# Mutating a nanobody against a bacterial HMA domain-containing protein

The target is a bacterial HMA domain-containing protein: MADYQFSLIIKTALMDHDHILDATDALGNAGCLDASIRGHADGMELLFERTASSLQVAISSAVSDVESAGYRVSRVQMEREAIPV

The starting nanobody, numbered sequentially, is: QVQLQESGGGLVQPGGSLRLSCAASGFTVRDYKISWVRQAPEKGLEWVSTITAGDGIPYYKDSVKGRFTVSRDNAKNTLYLQMNSLKPEDAAQYYCARRLEEDDGNGYSYRWLRGQGTQVTVSS

The predicted pose of the binder on its target:
């Protein structure tokens, strides 16, 4: 088990503050308690610190959690320092 | 500075009871919506219950209604989850969680404050 750091990018309709708060609650209830959520005019960025057996498991479980809350993941991002080599 | 700490877990037989505690520090528990969530080994996180800020209105997942009761003790700054008629499917690591909002100069960042959790084990 290791901690993996990556972001999931969600594109969605224009969000105001109340929409972001509702999304934060839905994402937390779906399992994204290990993420920080930053809202933007056209979506959200979820920065995960996820403990898993592999990077593949970390990312796939995070995507599953986000999509079970009703959001679509459009992109995965990692900082170079977070990439296991 | 803000913290949550869960306690009160343990081993019980099916049909048994436990009371979990969620002690808060650095903020007043009455002022925030706080949720109980749980996670079984190798499973996703599952919402269990929420208590609203202020008036303390409880909401429950259908499968725990009538068996679980959330309550708040403002003098001790602590929430409780009374769990009765426990079933094997209730076995999990239990967390209480509160939303955190931070302004980082580029916008608002939202994350979840939670503790280490407390383990509930149900075995015959």
């Amino acid at each position: 088990m290791a901690d993996y750091q990556f972001s999931l990018i969600i594109k969605t309709a224009l969000m105001d503050h109340d929409h972001i708060l509702d999304a934060t609650d839905a994402l937390g209830n779906a399992g994204c308690l290990d993420a920080s959520i930053r809202g933007h005019a056209d979506g959200m960025e979820l920065l995960f610190e996820r403990t898993a057996s592999s990077l593949q498991v970390a990312i796939s479980s995070a995507v599953s959690d986000v999509e079970s809350a009703g959001y679509r993941v459009s992109r995965v991002q990692m900082e170079r320092e977070a990439i296991p080599v | 500075q803000v913290q949550l700490q869960e306690s009160g877990g343990g081993l019980v037989q099916p049909g048994g009871s436990l009371r979990l505690s969620c002690a808060a520090s650095g903020f007043t528990v009455r002022d925030y919506k706080i949720s109980w969530v749980r996670q079984a080994p190798e499973k996703g996180l599952e919402w269990v219950s929420t208590i609203t800020a202020g008036d303390g209105i409880p909401y429950y997942k259908d499968s725990v209604k009538g068996r679980f009761t959330v309550s708040r003790d403002n003098a001790k700054n602590t929430l409780y989850l009374q769990m009765n008629s426990l079933k094997p499917e209730d076995a999990a690591q239990y967390y209480c969680a509160r939303r955190l909002e931070e302004d980082d100069g580029n916008g608002y960042s939202y994350r979840w404050l939670r503790g280490q959790g407390t383990q509930v084990t149900v075995s015959s």

All structures here are predicted, and every outcome comes from comparing computed interfaces rather than from measurement.

## 1. K33Y, R99I, Y110N

With K33Y in CDR1 and R99I and Y110N in CDR3, the mutant ranks worse than the starting design. Originally, K33 and R99 form salt bridges with target D25, while Y110 hydrogen-bonds to target H17, lies against I20, L21 and T24, and pairs backbones with I37. The mutant cannot be placed reliably, and no single mutation can be blamed.

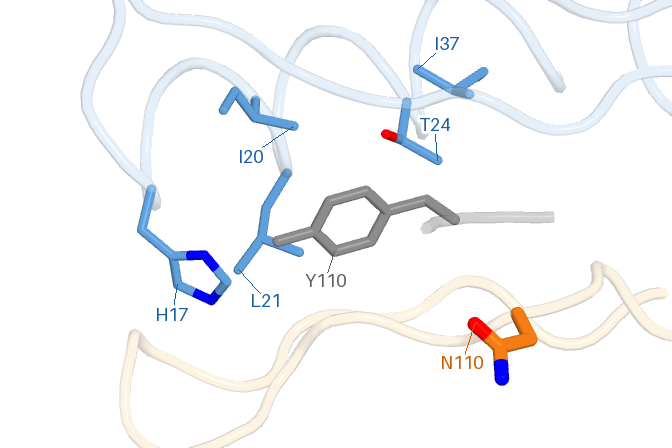
Y110N overlaid on the earlier pose near target H17, I20, L21 and T24, with the old side chain gray, the new orange and target residues blue. Only one of the repeated predictions is pictured each time, with dashes for its possible hydrogen bonds; the discussion ignores those that don't recur across predictions.

## 2. S109M, Y110L, R111M

Changing three consecutive CDR3 residues, S109M, Y110L and R111M, lowers predicted affinity. Before, S109 grazes target I37 and R38, and R111 rests on target S36; afterwards, no dependable pose emerges. Leucine may be a poor substitute for the tyrosine ring, though its effect is not isolated.

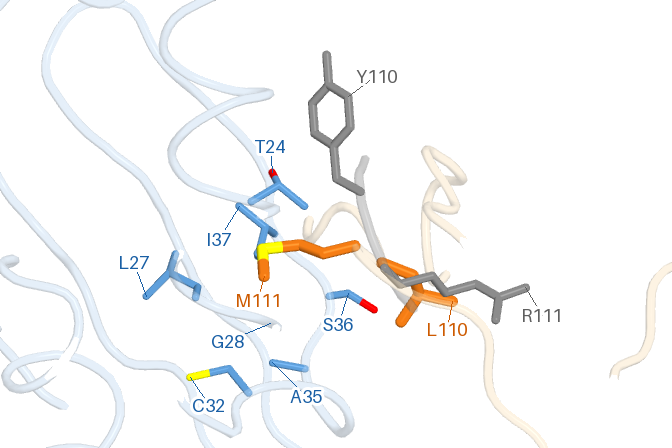
Y110L and R111M overlaid on the earlier pose near target T24, S36 and I37.

## 3. N106D

N106D in CDR3 leaves the ranking essentially unchanged. A glancing contact with target R38 becomes a salt bridge, and binder A97 meets target L33. The cost of desolvating the charges may offset their attraction. The starting design remains the current lead.

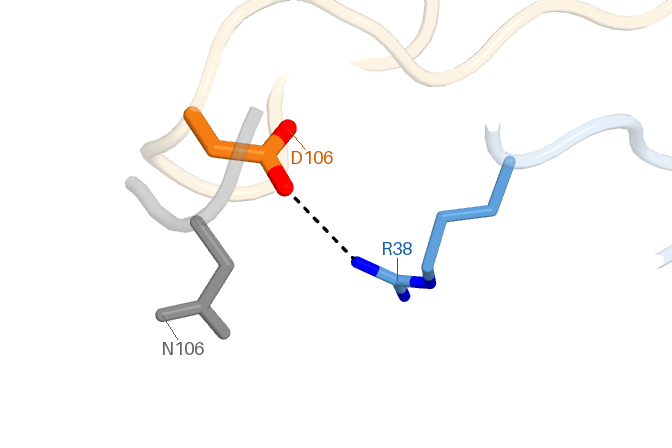
N106D beside target R38, with the old binder overlaid on the new pose.

## 4. E102L, S109A

The CDR3 pair E102L and S109A outperforms the current lead in silico and is carried forward. L102 brushes target S36, where glutamate had no stable contact, and A109 settles against target R38. Binder G107 gains a backbone hydrogen bond to target H17, and binder Y108 reaches target G39, suggesting that the loop as a whole sits better.

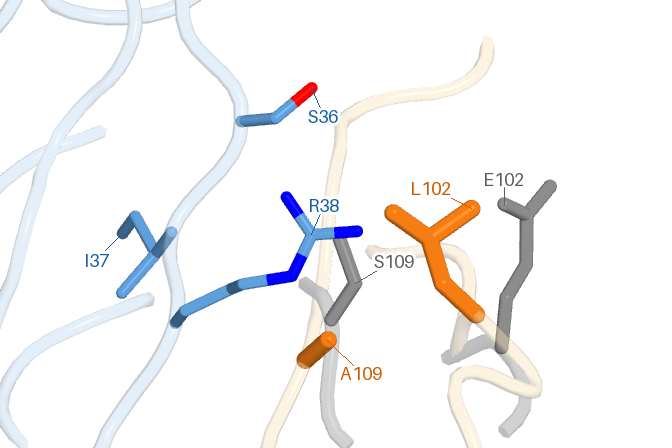
S109A and E102L along target S36, I37 and R38.

## 5. W112H

Predicted affinity increases with W112H in CDR3, which joins the current lead. Tryptophan spreads over target T24, L27, G28, C32, L33 and I37. Histidine retains only T24, G28 and L33, but hydrogen-bonds to the T24 backbone. A compact ring with a polar partner seems to suit this site better than bulk.

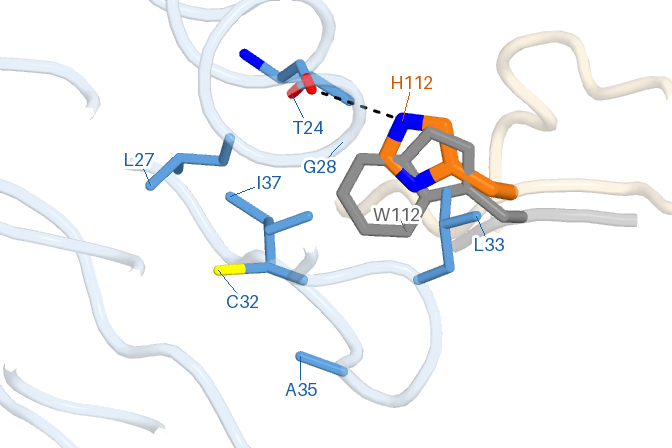
W112H among target T24, G28 and L33.

## 6. I57L, A109S, Y110F

Combining I57L in CDR2 with A109S and Y110F ranks worse. Position 57 makes no lasting contact either way, and serine loosens the contact with target R38. F110 preserves the backbone pairing and most of the packing but, lacking a hydroxyl, loses the hydrogen bond to target H17. Either loss could matter.

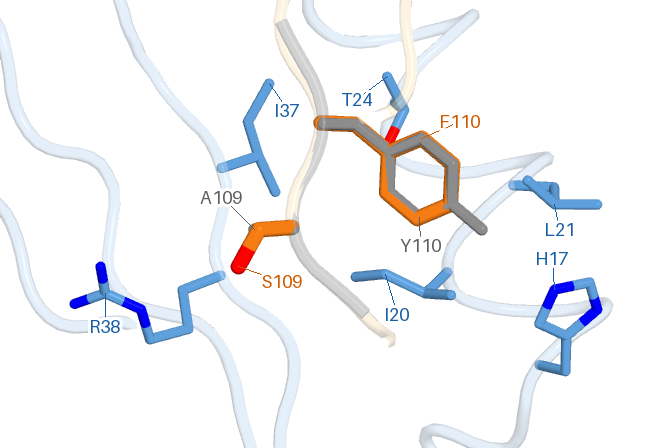
Y110F and A109S near target H17, I37 and R38.

## 7. D104W, A109Q

The CDR3 mutant carrying D104W and A109Q underperforms in silico. Q109 still leans on target R38, but tryptophan trades D104's salt bridge with that arginine for a faint touch. Binder Y110 also stops packing against target H17. The missing charge pair is one plausible cause.

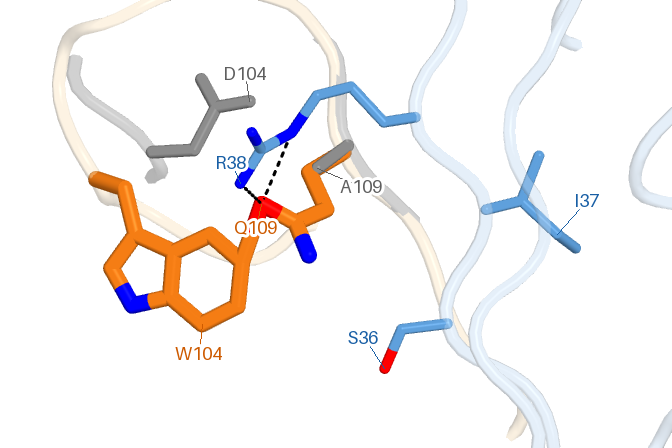
A109Q and D104W by target S36, I37 and R38.

## 8. Y108P

Y108P in CDR3 ranks about level with the current lead and is not kept. Tyrosine lies against target H17 and pairs backbones with G39; proline, which has no amide hydrogen, only skims R38 and G39. A new backbone hydrogen bond between binder N106 and target R38 may compensate.

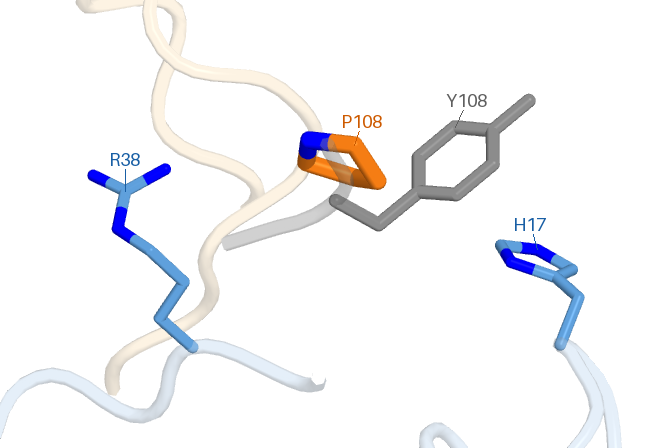
Y108P near target H17 and R38.

## 9. D104Y, Y110D, R111I

Predicted affinity decreases sharply with D104Y, Y110D and R111I. The mutations remove the charge paired with target R38 and the ring covering target I20 and L21, and the resulting pose is uncertain. Aspartate probably suits that hydrophobic patch badly, although all three changes may contribute.

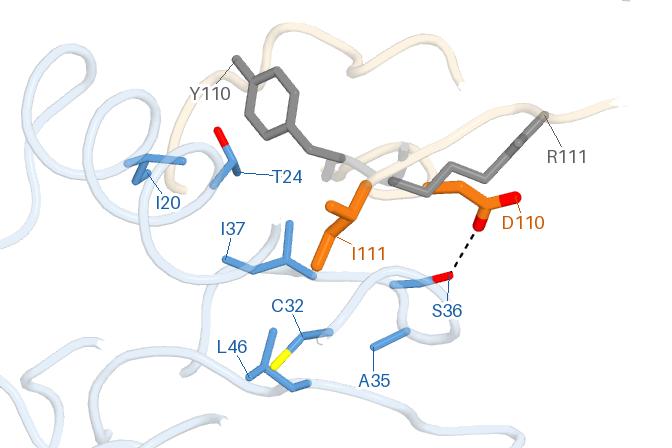
Y110D and R111I with target I20, T24, S36 and I37.

## 10. S35G, R99L, Y110T

S35G in CDR1, together with R99L and Y110T, ranks far worse. Gone are the serine hydroxyl that bonds to target N29, the arginine that pairs with target D25 and the ring at 110. No trustworthy pose remains, perhaps because several anchors disappear at once.

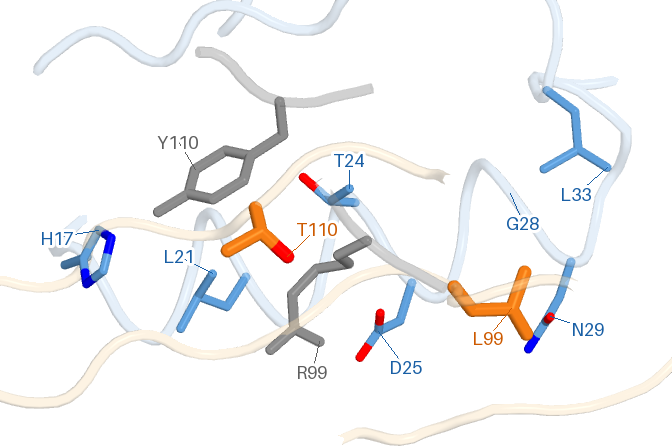
Y110T and R99L overlaid on the earlier pose near target H17, L21, T24 and D25.

## 11. A109V, Y110H, H112R

This mutant, with A109V, Y110H and H112R, underperforms in silico. V109 spans target S36 to R38, and R112 exchanges the hydrogen bond to target T24 for bonds to N29 and the D25 backbone. However, H110 loses target H17 and L21, and binder Y108 loses target H17 and G39. The losses apparently outweigh the gains.

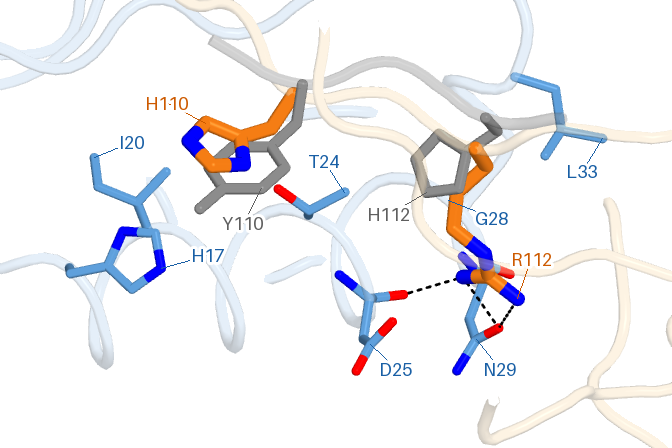
Y110H and H112R near target H17, T24, D25 and N29.

## 12. Y108L

Y108L makes little difference to predicted affinity, so the current lead stands. Leucine gives up target H17 and G39 and merely grazes R38, while binder N106 again gains a backbone hydrogen bond to target R38. As with proline, the loop seems able to adjust.

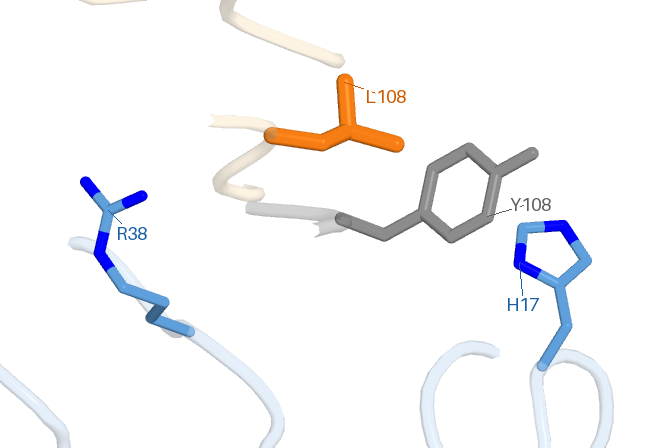
Y108L near target H17 and R38.

## 13. S35D, A109I

Together, S35D and A109I rank far worse. Aspartate loses serine's hydrogen bond to target N29. Isoleucine adds contact with target S36, but binder Y108 comes away from target H17 and G39. A poorly accommodated charge at 35 or crowding at 109 could be responsible.

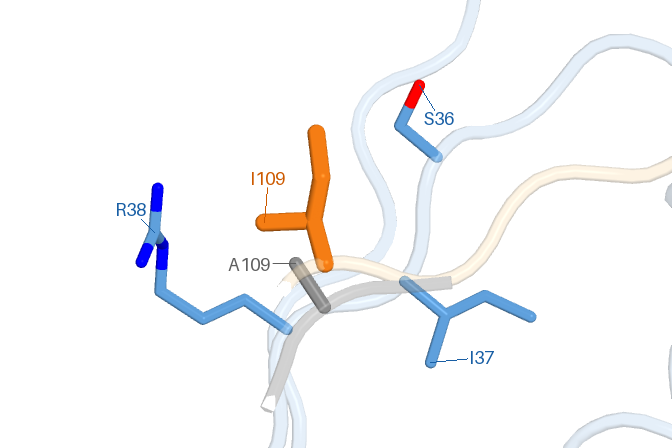
A109I along target S36, I37 and R38.

## 14. L102D, H112W

L102D plus the reversion H112W causes a large decrease in predicted affinity. D102 loses the light touch on target S36, and binder A109 slips off target R38. W112 still covers target T24, G28 and L33 but lacks the bond to the T24 backbone, consistent with the preference for histidine in mutant 5.

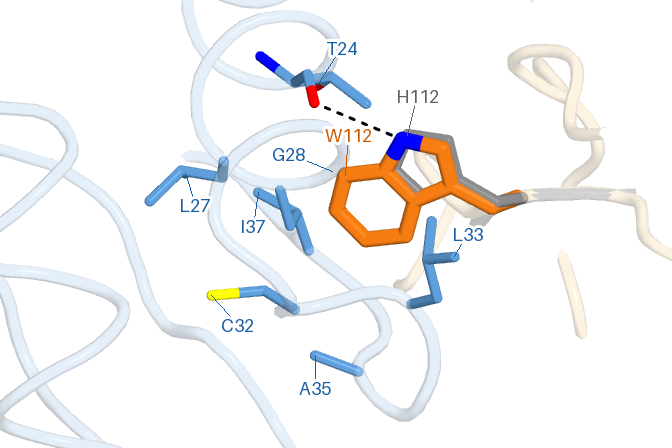
H112W among target T24, G28 and L33.

## 15. K33N, L102Q

With K33N and L102Q, the design ranks worse. Glutamine brushes target S36 much as leucine does, but N33 offers target D25 a neutral hydrogen bond in place of a salt bridge. The lost charge is a likely contributor, though binder A109 also loses its packing against target R38.

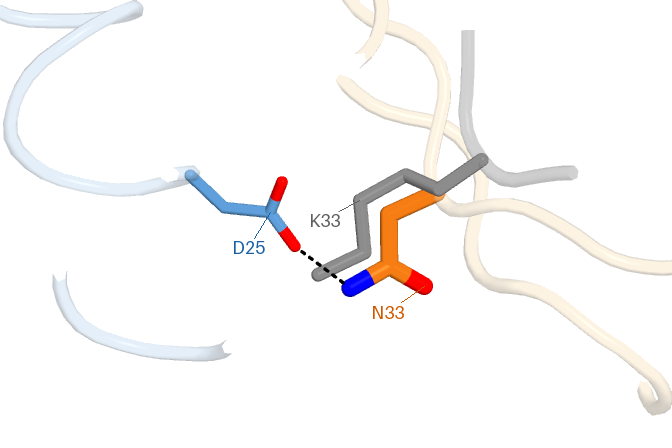
K33N facing target D25.

## 16. Y110G

Y110G alone underperforms by a wide margin in silico. Glycine has no side chain to cover target I20, L21 and T24 or bond to H17, and the complex no longer models convincingly. This isolates the tyrosine's importance, which may include restraining the backbone that pairs with target I37.

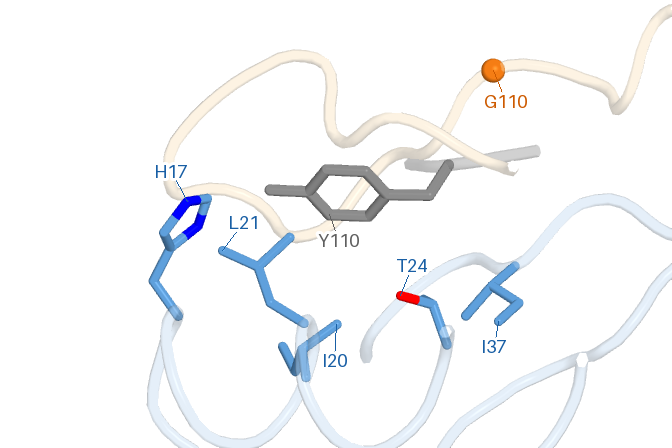
Y110G with target H17, I20, L21, T24 and I37.

## 17. A97K, G105S, N106D

The CDR3 mutations A97K, G105S and N106D rank better, and all enter the current lead. Whereas alanine hardly reaches target L33, K97 lies against target G28 and N29 and hydrogen-bonds to N29. Framework L45 gains target A30, and binder Y108 gains target I20. S105 has no stable contact and D106 only skims target R38, so lysine is the likeliest contributor, though it is not tested alone.

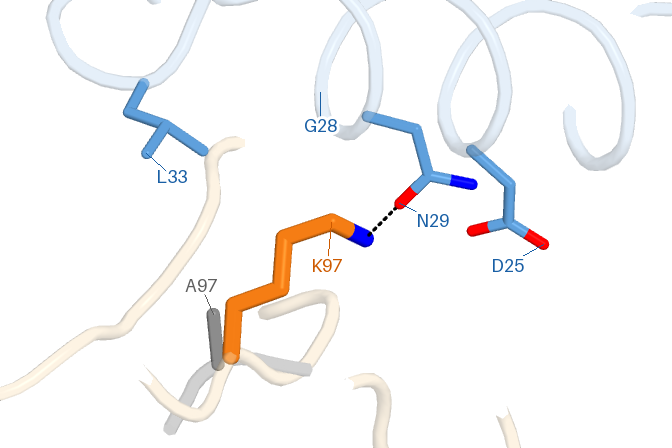
A97K near target D25, G28, N29 and L33.

## 18. K97T, R99I, S105Y

Predicted affinity falls steeply with K97T, R99I and S105Y. T97 touches target L33 instead of G28 and N29. I99 still packs against the target helix but cannot form a salt bridge with D25, and position 105 stays disengaged. Losing both long, positive side chains probably explains the drop.

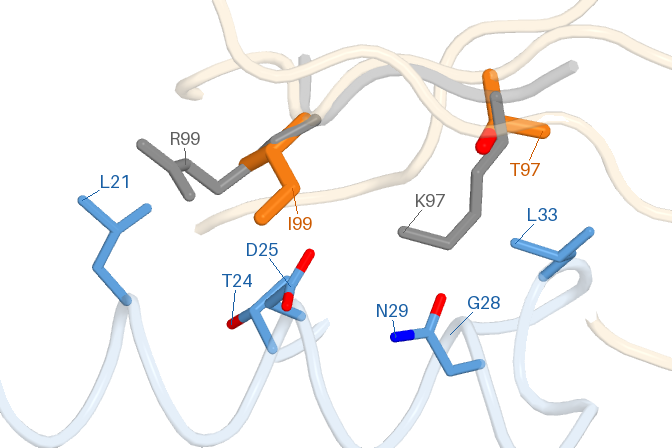
R99I and K97T near target L21, D25, N29 and L33.

## What this target wants from a binder

The best design overall is mutant 17, which ranks far better than the start and carries A97K, E102L, G105S, N106D, S109A and W112H: QVQLQESGGGLVQPGGSLRLSCAASGFTVRDYKISWVRQAPEKGLEWVSTITAGDGIPYYKDSVKGRFTVSRDNAKNTLYLQMNSLKPEDAAQYYCKRRLELDDSDGYAYRHLRGQGTQVTVSS

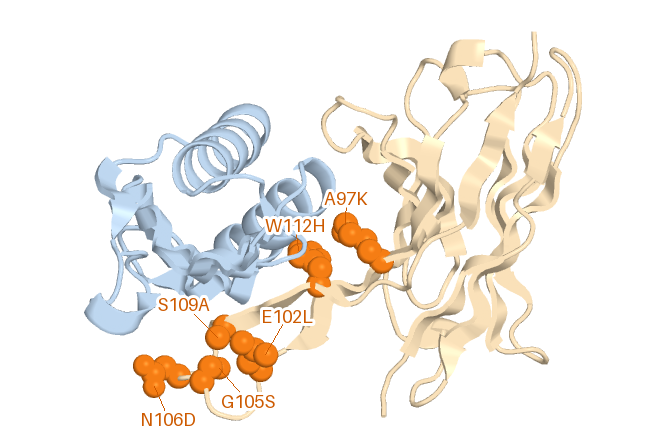
The final complex, with the target pale blue, the binder pale orange and side chains that differ from the start as orange spheres.

The predictions favor tyrosine at binder position 110, covering target I20, L21 and T24, bonding to H17 and pairing backbones with strand residue I37. They prefer histidine to tryptophan at 112. Evidence from combined mutations also favors positive K33 and R99 opposite target D25, S35 and K97 as hydrogen-bond partners for target N29, and leucine at 102 with a small alanine at 109. Framework L45, W47 and R114 supply packing around target N29 to L33, but are never varied.

Binder positions 106 and 108 tolerate the substitutions tried. The predictions argue against replacing Y110, neutralizing the partners of target D25 or restoring W112 and, less certainly, against an acid at 35, aromatics at 104 or larger side chains at 109.